Substitutions in a nanobody against a UspA domain-containing protein from Alicyclobacillus

Target, UspA domain-containing protein (possibly one domain of it): MERIVVAVDGSETRKLVSMVNTLMDRFEEAELIAIYVSPAETLRFGNVPEHYEQALVERLREHVTHTLWHRLGNRVQFYNERGHPVHTICRAAVKLGANLIVIGSHTQGAVDRMLLGSTSQGVVHRSEIPVLVVKES
Starting nanobody, numbered sequentially along the chain: QVQLQESGGGLVQAGGSLRLSCAASGNVSSINLAGWYRQAPGKEREFVAGILGRFTAYADSVKGRFTISRDNAKNTVYLQMNSLKPEDTAVYYCAATFYDTDPVYWGQGTQVTVSS

A model of the two together, with the target as the first chain:
């Protein structure tokens, strides 16, 4: 195990973080790459600058590297790309040479009976790389 | 078809409060990146507040008075507006992206009018 990709969005649960920590402790030579996929279209309207979106992404980068996985030091990197979440996660994981994709399940509402949200379900369906889905109860 | 619907606008006296809601409907996943924008008469649309997961950002003009939040179970974004000023008078627009779609979706807007 040389490289693990984890999908992040700023709503990471303790279960997700704990599972990643377990993997990184077991695979001491592995690198962690946290990926956030920015919207394909900029949240731009008229002359509104996009620096607020960039500031939110920067806060996420800092959270990943200084809070969630501070203990990993230089073994953690943050990767951000604009696009469709499923397509971009799967393509970036291949490009980055990942051996594993870790992604949290995202369920919505009491009427959602699926164990997987649409992004995690899509990644499981599309990925050429093994996918570990962490249930977020 | 994904739709965003704003509500909670209206007329309020200066110093008052309003809570705007932005409910997502259609067959979509959870909200990814969301924000509130506003457009006053004769002015360009401007950023008010944004949210990504637990992280928030605000325009300087509203810091300390407005709070953006979200309820993932209801797929809804909120803007709590306190200590309202006449300068806050505008049409307020919600914008959001979802984990399972590419485009940014915009609501049709809700009018907020703050009287002196």

All structures and binding effects described here are computational predictions; none has been measured.

1. The first candidate carried T56L/V104E, one substitution in CDR2 and one in CDR3 of the starting nanobody, which served as the template. It was a poorer predicted binder. In the template, V104 packed against the target's E41 and L43. E104 kept contact with E41 but placed a second negative charge beside it, and it lost L43, while forming a salt bridge with the target's R44. Position 56 bonded to R59 through its backbone both before and after. The likeliest reason for the loss is that an acid suits a spot next to E41 poorly, although T56L cannot be excluded as a contributor. The template was unchanged.

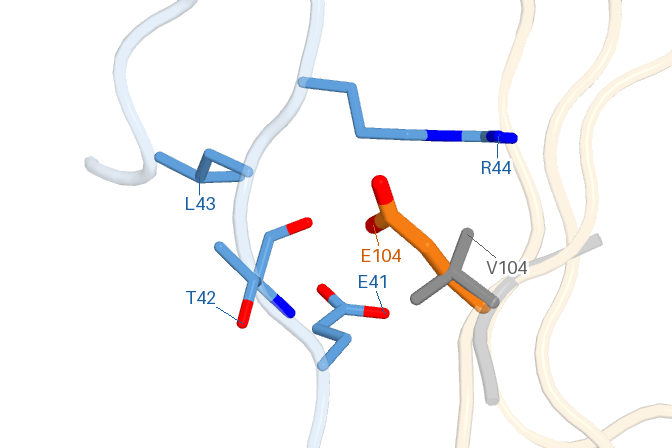
Close-up of V104E with target residues E41, T42, L43 and R44; the old side chain is gray, the new one orange and the target blue. Throughout, dashed lines are the polar contacts of just the one model drawn; the text follows the consensus of the predictions, so the two can differ.

2. I51V/L52A shortened two neighboring CDR2 side chains. The pair was predicted to be severely harmful. L52 had packed on the target's Y36 and L56, while I51 only grazed L56. With both trimmed, the model no longer placed the binder reliably, so no new contacts can be described. Loss of hydrophobic bulk at position 52 is a plausible cause, since I51 had little contact to lose, but the two changes were not separated. The template was kept.

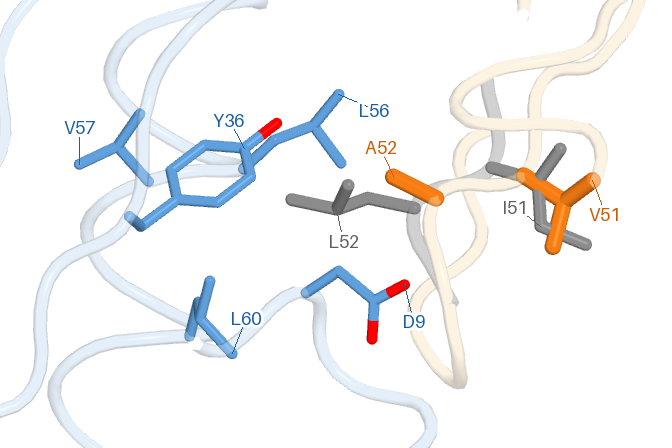
Close-up of I51V and L52A with target residues D9, Y36, L56, V57 and L60.

3. Y99D, a single substitution in CDR3, was predicted to be harmless, with no real change in either direction. Y99 had packed on the target's D9 and hydrogen-bonded to it. D99 gave up both interactions and set two negative charges near each other. Elsewhere, the binder's framework residues R70 and N72 gained contact with the target's Q108, the former through a hydrogen bond. These gains may have offset the loss at D9. Without an improvement, Y99D was not carried forward.

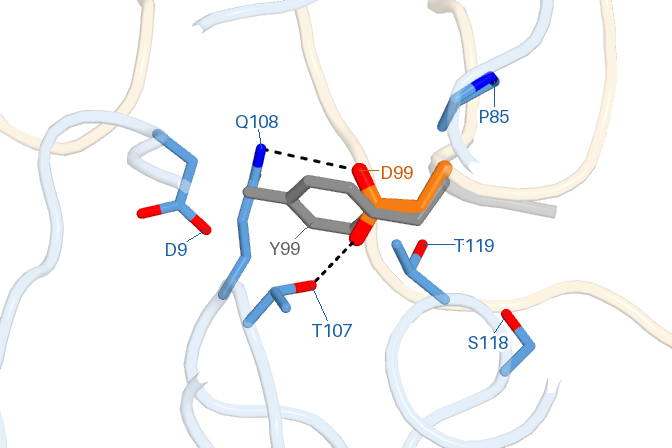
Close-up of Y99D with target residues D9, P85, T107, Q108, S118 and T119.

4. F55T/Y99N combined a CDR2 substitution with another change at position 99. The modelled interface deteriorated badly. F55 had packed on G10, R59, L60 and H63 of the target, and Y99 had contacted D9. No dependable placement of the binder emerged for the double mutant. Threonine is much smaller than phenylalanine and has no aromatic ring, so it probably could not fill the same space; how much Y99N added is unknown. The template again stayed as it was.

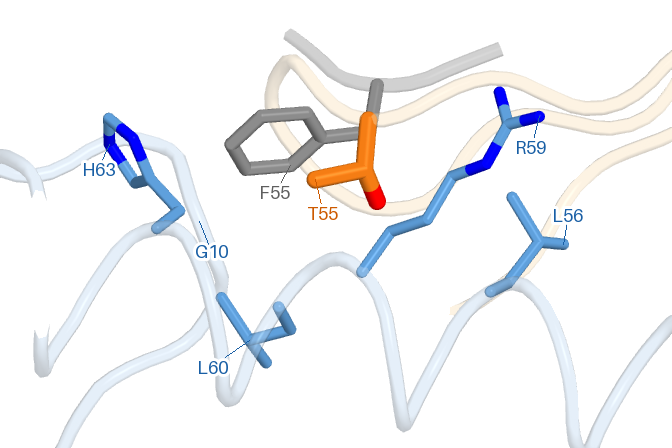
Close-up of F55T with target residues G10, L56, R59, L60 and H63.

5. A57L/P103R paired a larger hydrophobic side chain in CDR2 with a positive charge in CDR3. It was predicted to stabilize the complex. A57 had touched only the target's L56, whereas L57 packed on both Y52 and L56. Position 103 stayed at the margin of the target's E41 before and after. The backbone of the binder's D102 also gained a hydrogen bond to the backbone of A40. The added hydrophobic contact at position 57 offers a reasonable explanation, but P103R was never tested apart from it. Both substitutions entered the template.

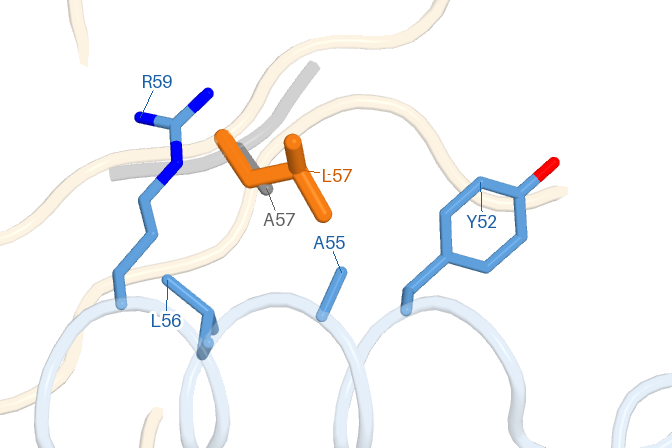
Close-up of A57L with target residues Y52, A55, L56 and R59.

6. L52W/D102N placed a large aromatic residue in CDR2 and removed a charge in CDR3. A large predicted loss followed. In the new template, L52 packed on the target's Y36, L56, V57 and L60, and D102 packed on A40 while its backbone bonded to the backbones of A40 and E41. The model found no trustworthy pose for the double mutant. Tryptophan may simply be too big for the space leucine occupied, though the contribution of D102N remains open. Neither change was kept.

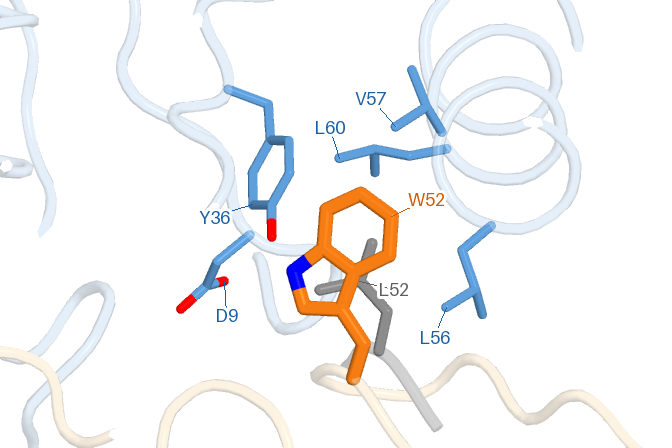
Close-up of L52W with target residues D9, Y36, L56, V57 and L60.

7. D100Y/D102F replaced two CDR3 aspartates with aromatic residues. The candidate was predicted to be harmful. D100 had made only marginal contact with the target's H84 and S118, whereas Y100 packed on S118. F102 preserved the backbone hydrogen bonds to A40 and E41, still packed on A40 and added H84. The contacts therefore grew while the prediction worsened, and they do not explain the result. The template kept both aspartates.

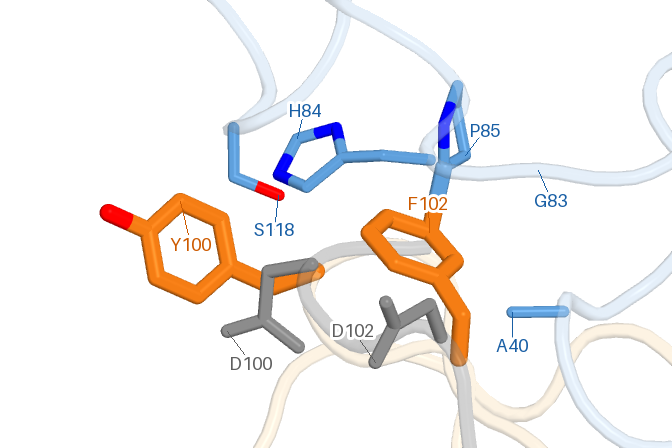
Close-up of D100Y and D102F with target residues A40, G83, H84, P85 and S118.

8. L52G/A95N removed the side chain at position 52 and put a polar residue at position 95 in CDR3. It was predicted to destabilize the complex strongly. L52 had contacted Y36, L56, V57 and L60 of the target; A95 had no steady contact with it. Once more the binder could not be placed with confidence. Glycine offers no side chain to fill the hydrophobic site, which probably matters, but an indirect effect of A95N cannot be ruled out. Both substitutions were dropped.

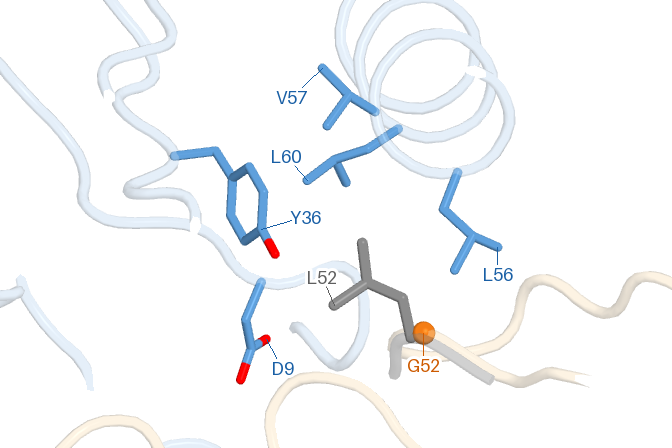
Close-up of L52G with target residues D9, Y36, L56, V57 and L60.

9. L57F/Y99A enlarged a CDR2 side chain and cut one back in CDR3. The result was a poorer predicted binder. F57 reached H51 and A55 of the target in addition to Y52 and L56. A99 lost the packing and hydrogen bond to D9, though its backbone bonded to T119. The binder's L52 also lost contact with V57, while Y37, F47 and D100 each gained a contact. The bulkier ring may have disturbed the packing around L52, but the pair does not show which substitution was responsible. L57 and Y99 stayed in the template.

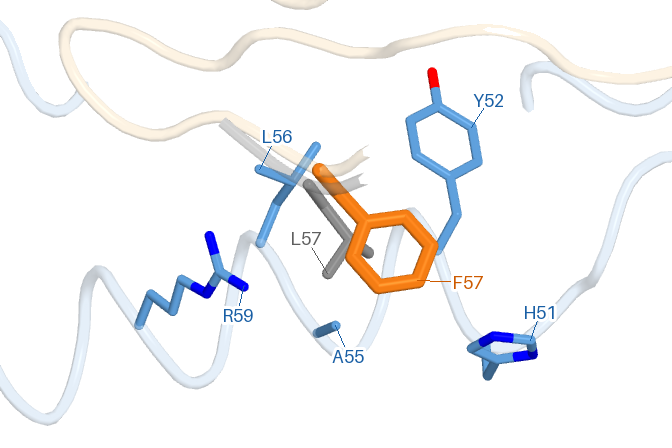
Close-up of L57F with target residues H51, Y52, A55, L56 and R59.

10. Y99D/D102G brought aspartate back to position 99, now with glycine at position 102. The modelled interface improved. Y99 lost its packing and hydrogen bond to the target's D9, leaving D99 near a like charge, but the backbone of D99 bonded to T119. G102 retained the backbone hydrogen bonds to A40 and E41 without the side-chain packing on A40. The binder's N32 lost its hydrogen bond to Y36. Y99D alone had been neutral in the starting nanobody, so D102G may have helped, but the template had changed in between. Both substitutions were carried forward.

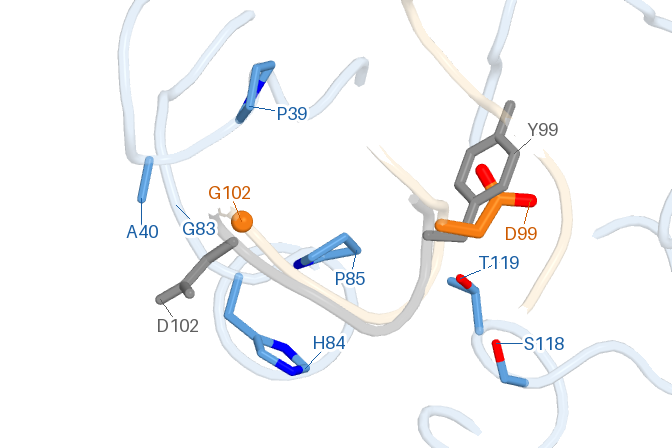
Close-up of Y99D and D102G with target residues P39, A40, G83, H84, P85, S118 and T119.

11. L33K/D100I exchanged a hydrophobic residue for a charged one in CDR1 and did the reverse in CDR3. The candidate was predicted to be very harmful. L33 had packed on P39, L43 and E53 of the target. K33 formed a salt bridge with E53 but lost the packing on P39 and L43. I100 packed on S118, and its backbone bonded there instead of to H84. The salt bridge probably did not repay the lost hydrophobic contact, although D100I may share the blame. The template was retained.

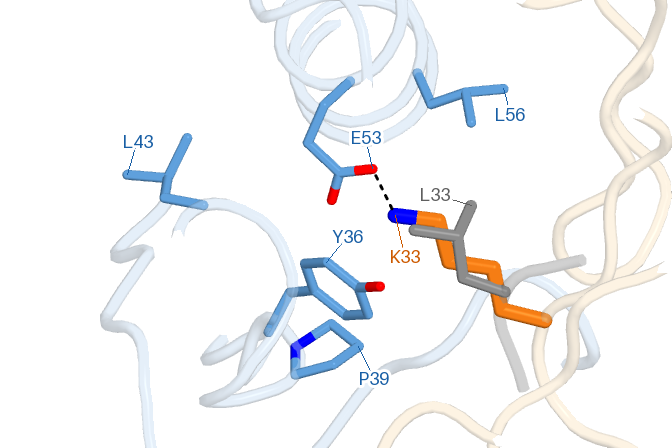
Close-up of L33K with target residues Y36, P39, L43, E53 and L56.

12. S29G/T101S made two small reductions, one in CDR1 and one in CDR3. Together they gave a predicted gain. Position 29 remained at the edge of the target's S118, and position 101 remained at the edge of H84 and P85. The one listed difference was that the binder's D99 no longer sat close to the target's D9, which would ease a repulsion between like charges. That is a modest clue rather than a full explanation, and the two effects cannot be separated. Both substitutions joined the template.

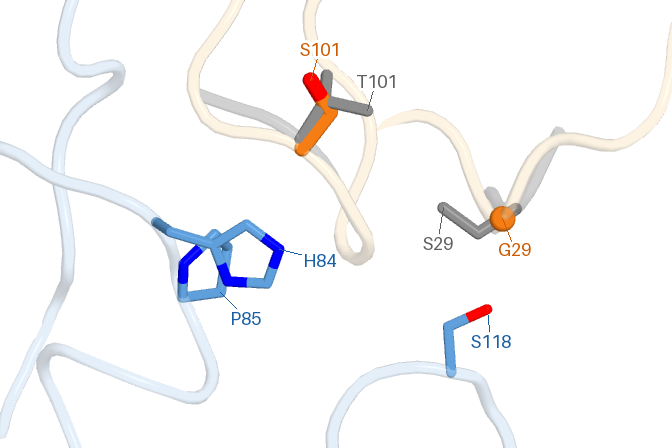
Close-up of S29G and T101S with target residues H84, P85 and S118.

13. G50S/S101V added a side chain in CDR2 and a larger, nonpolar one in CDR3. It was predicted to be harmful. Both positions kept the same slight contacts as before: 50 with the target's L56, and 101 with H84 and P85. The visible change was at the binder's L52, which lost its packing on V57 and L60. Added bulk at position 50 may have disturbed nearby L52, but S101V was present too. The template was left alone.

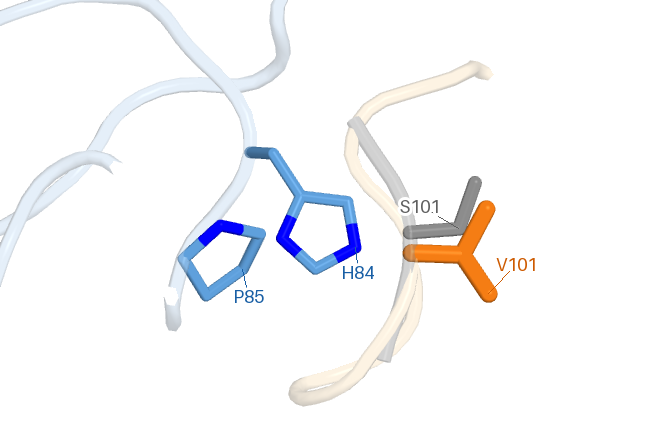
Close-up of S101V with target residues H84 and P85.

14. L57P/S101G introduced proline in CDR2 and glycine in CDR3. A large predicted loss resulted. P57 kept L56 of the target but lost Y52. Nearby, L52 lost V57 and L60, and the backbone hydrogen bond from T56 to R59 disappeared. D99 gained a hydrogen bond to S118, while position 101 still only brushed H84 and P85. Proline's restricted backbone probably upset this stretch of CDR2, though S101G was not tested separately. Neither substitution was accepted.

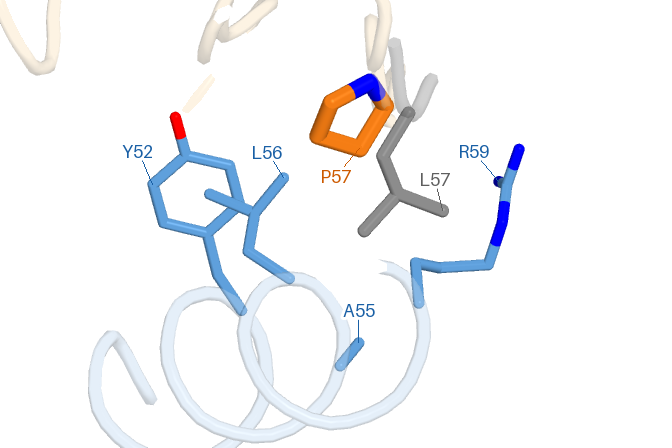
Close-up of L57P with target residues Y52, A55, L56 and R59.

15. T97S, a lone substitution in CDR3, removed one methyl group. It yielded a better predicted binder. S97 still packed on the target's P39, as T97 had, and the side chain of the binder's N32 gained a hydrogen bond to the backbone of V37. The smaller residue may have allowed a slightly better fit, but the contacts do not establish how. Because T97S was made alone, the predicted gain belongs to it in this template. It was carried forward.

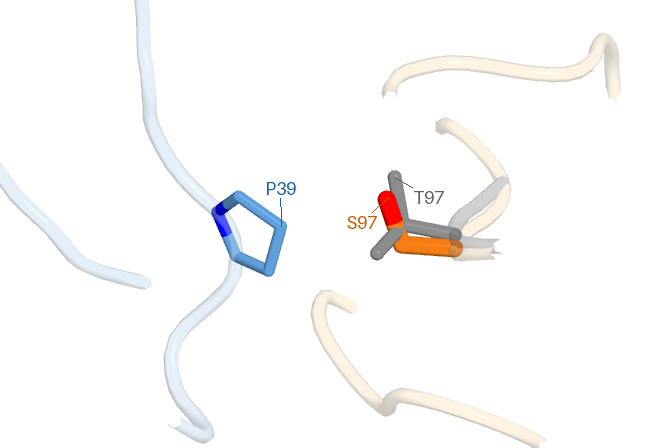
Close-up of T97S with target residue P39.

The best candidate therefore carried S29G/A57L/T97S/Y99D/T101S/D102G/P103R and was a far better predicted binder than the starting nanobody.

Best nanobody: QVQLQESGGGLVQAGGSLRLSCAASGNVGSINLAGWYRQAPGKEREFVAGILGRFTLYADSVKGRFTISRDNAKNTVYLQMNSLKPEDTAVYYCAASFDDSGRVYWGQGTQVTVSS

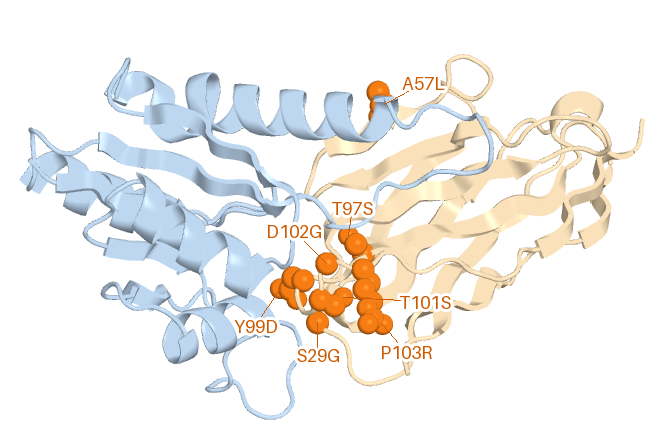
The whole final complex, with the target in pale blue, the binder in pale orange and the side chains that differ from the start as orange spheres.

What the predictions favor against this target is a hydrophobic CDR2 supported by compact CDR3 residues. L52 sits among the target's Y36, L56, V57 and L60. Alanine, glycine and tryptophan there all accompanied large losses, each alongside another change, so leucine is best kept. At position 57, leucine suits Y52 and L56; phenylalanine and proline both came with losses. F55 fills a site formed by G10, R59, L60 and H63, and its replacement by threonine is best avoided. R54 was never varied, but its hydrogen bonds to G10 and E12 argue for keeping it.

In CDR1, L33 favors hydrophobic contact with P39 and L43 over a lysine paired with E53. In CDR3, position 104 seems to need a nonpolar residue rather than an acid beside E41. Serine at position 97 is the clearest single gain. Aspartate is tolerated at position 99, and glycine at 102 and serine at 101 appeared in improved pairs. Larger side chains at positions 100, 101 and 102 brought no predicted benefit, even where they added contacts. Most of these lessons come from paired substitutions and remain provisional until each change is tested alone.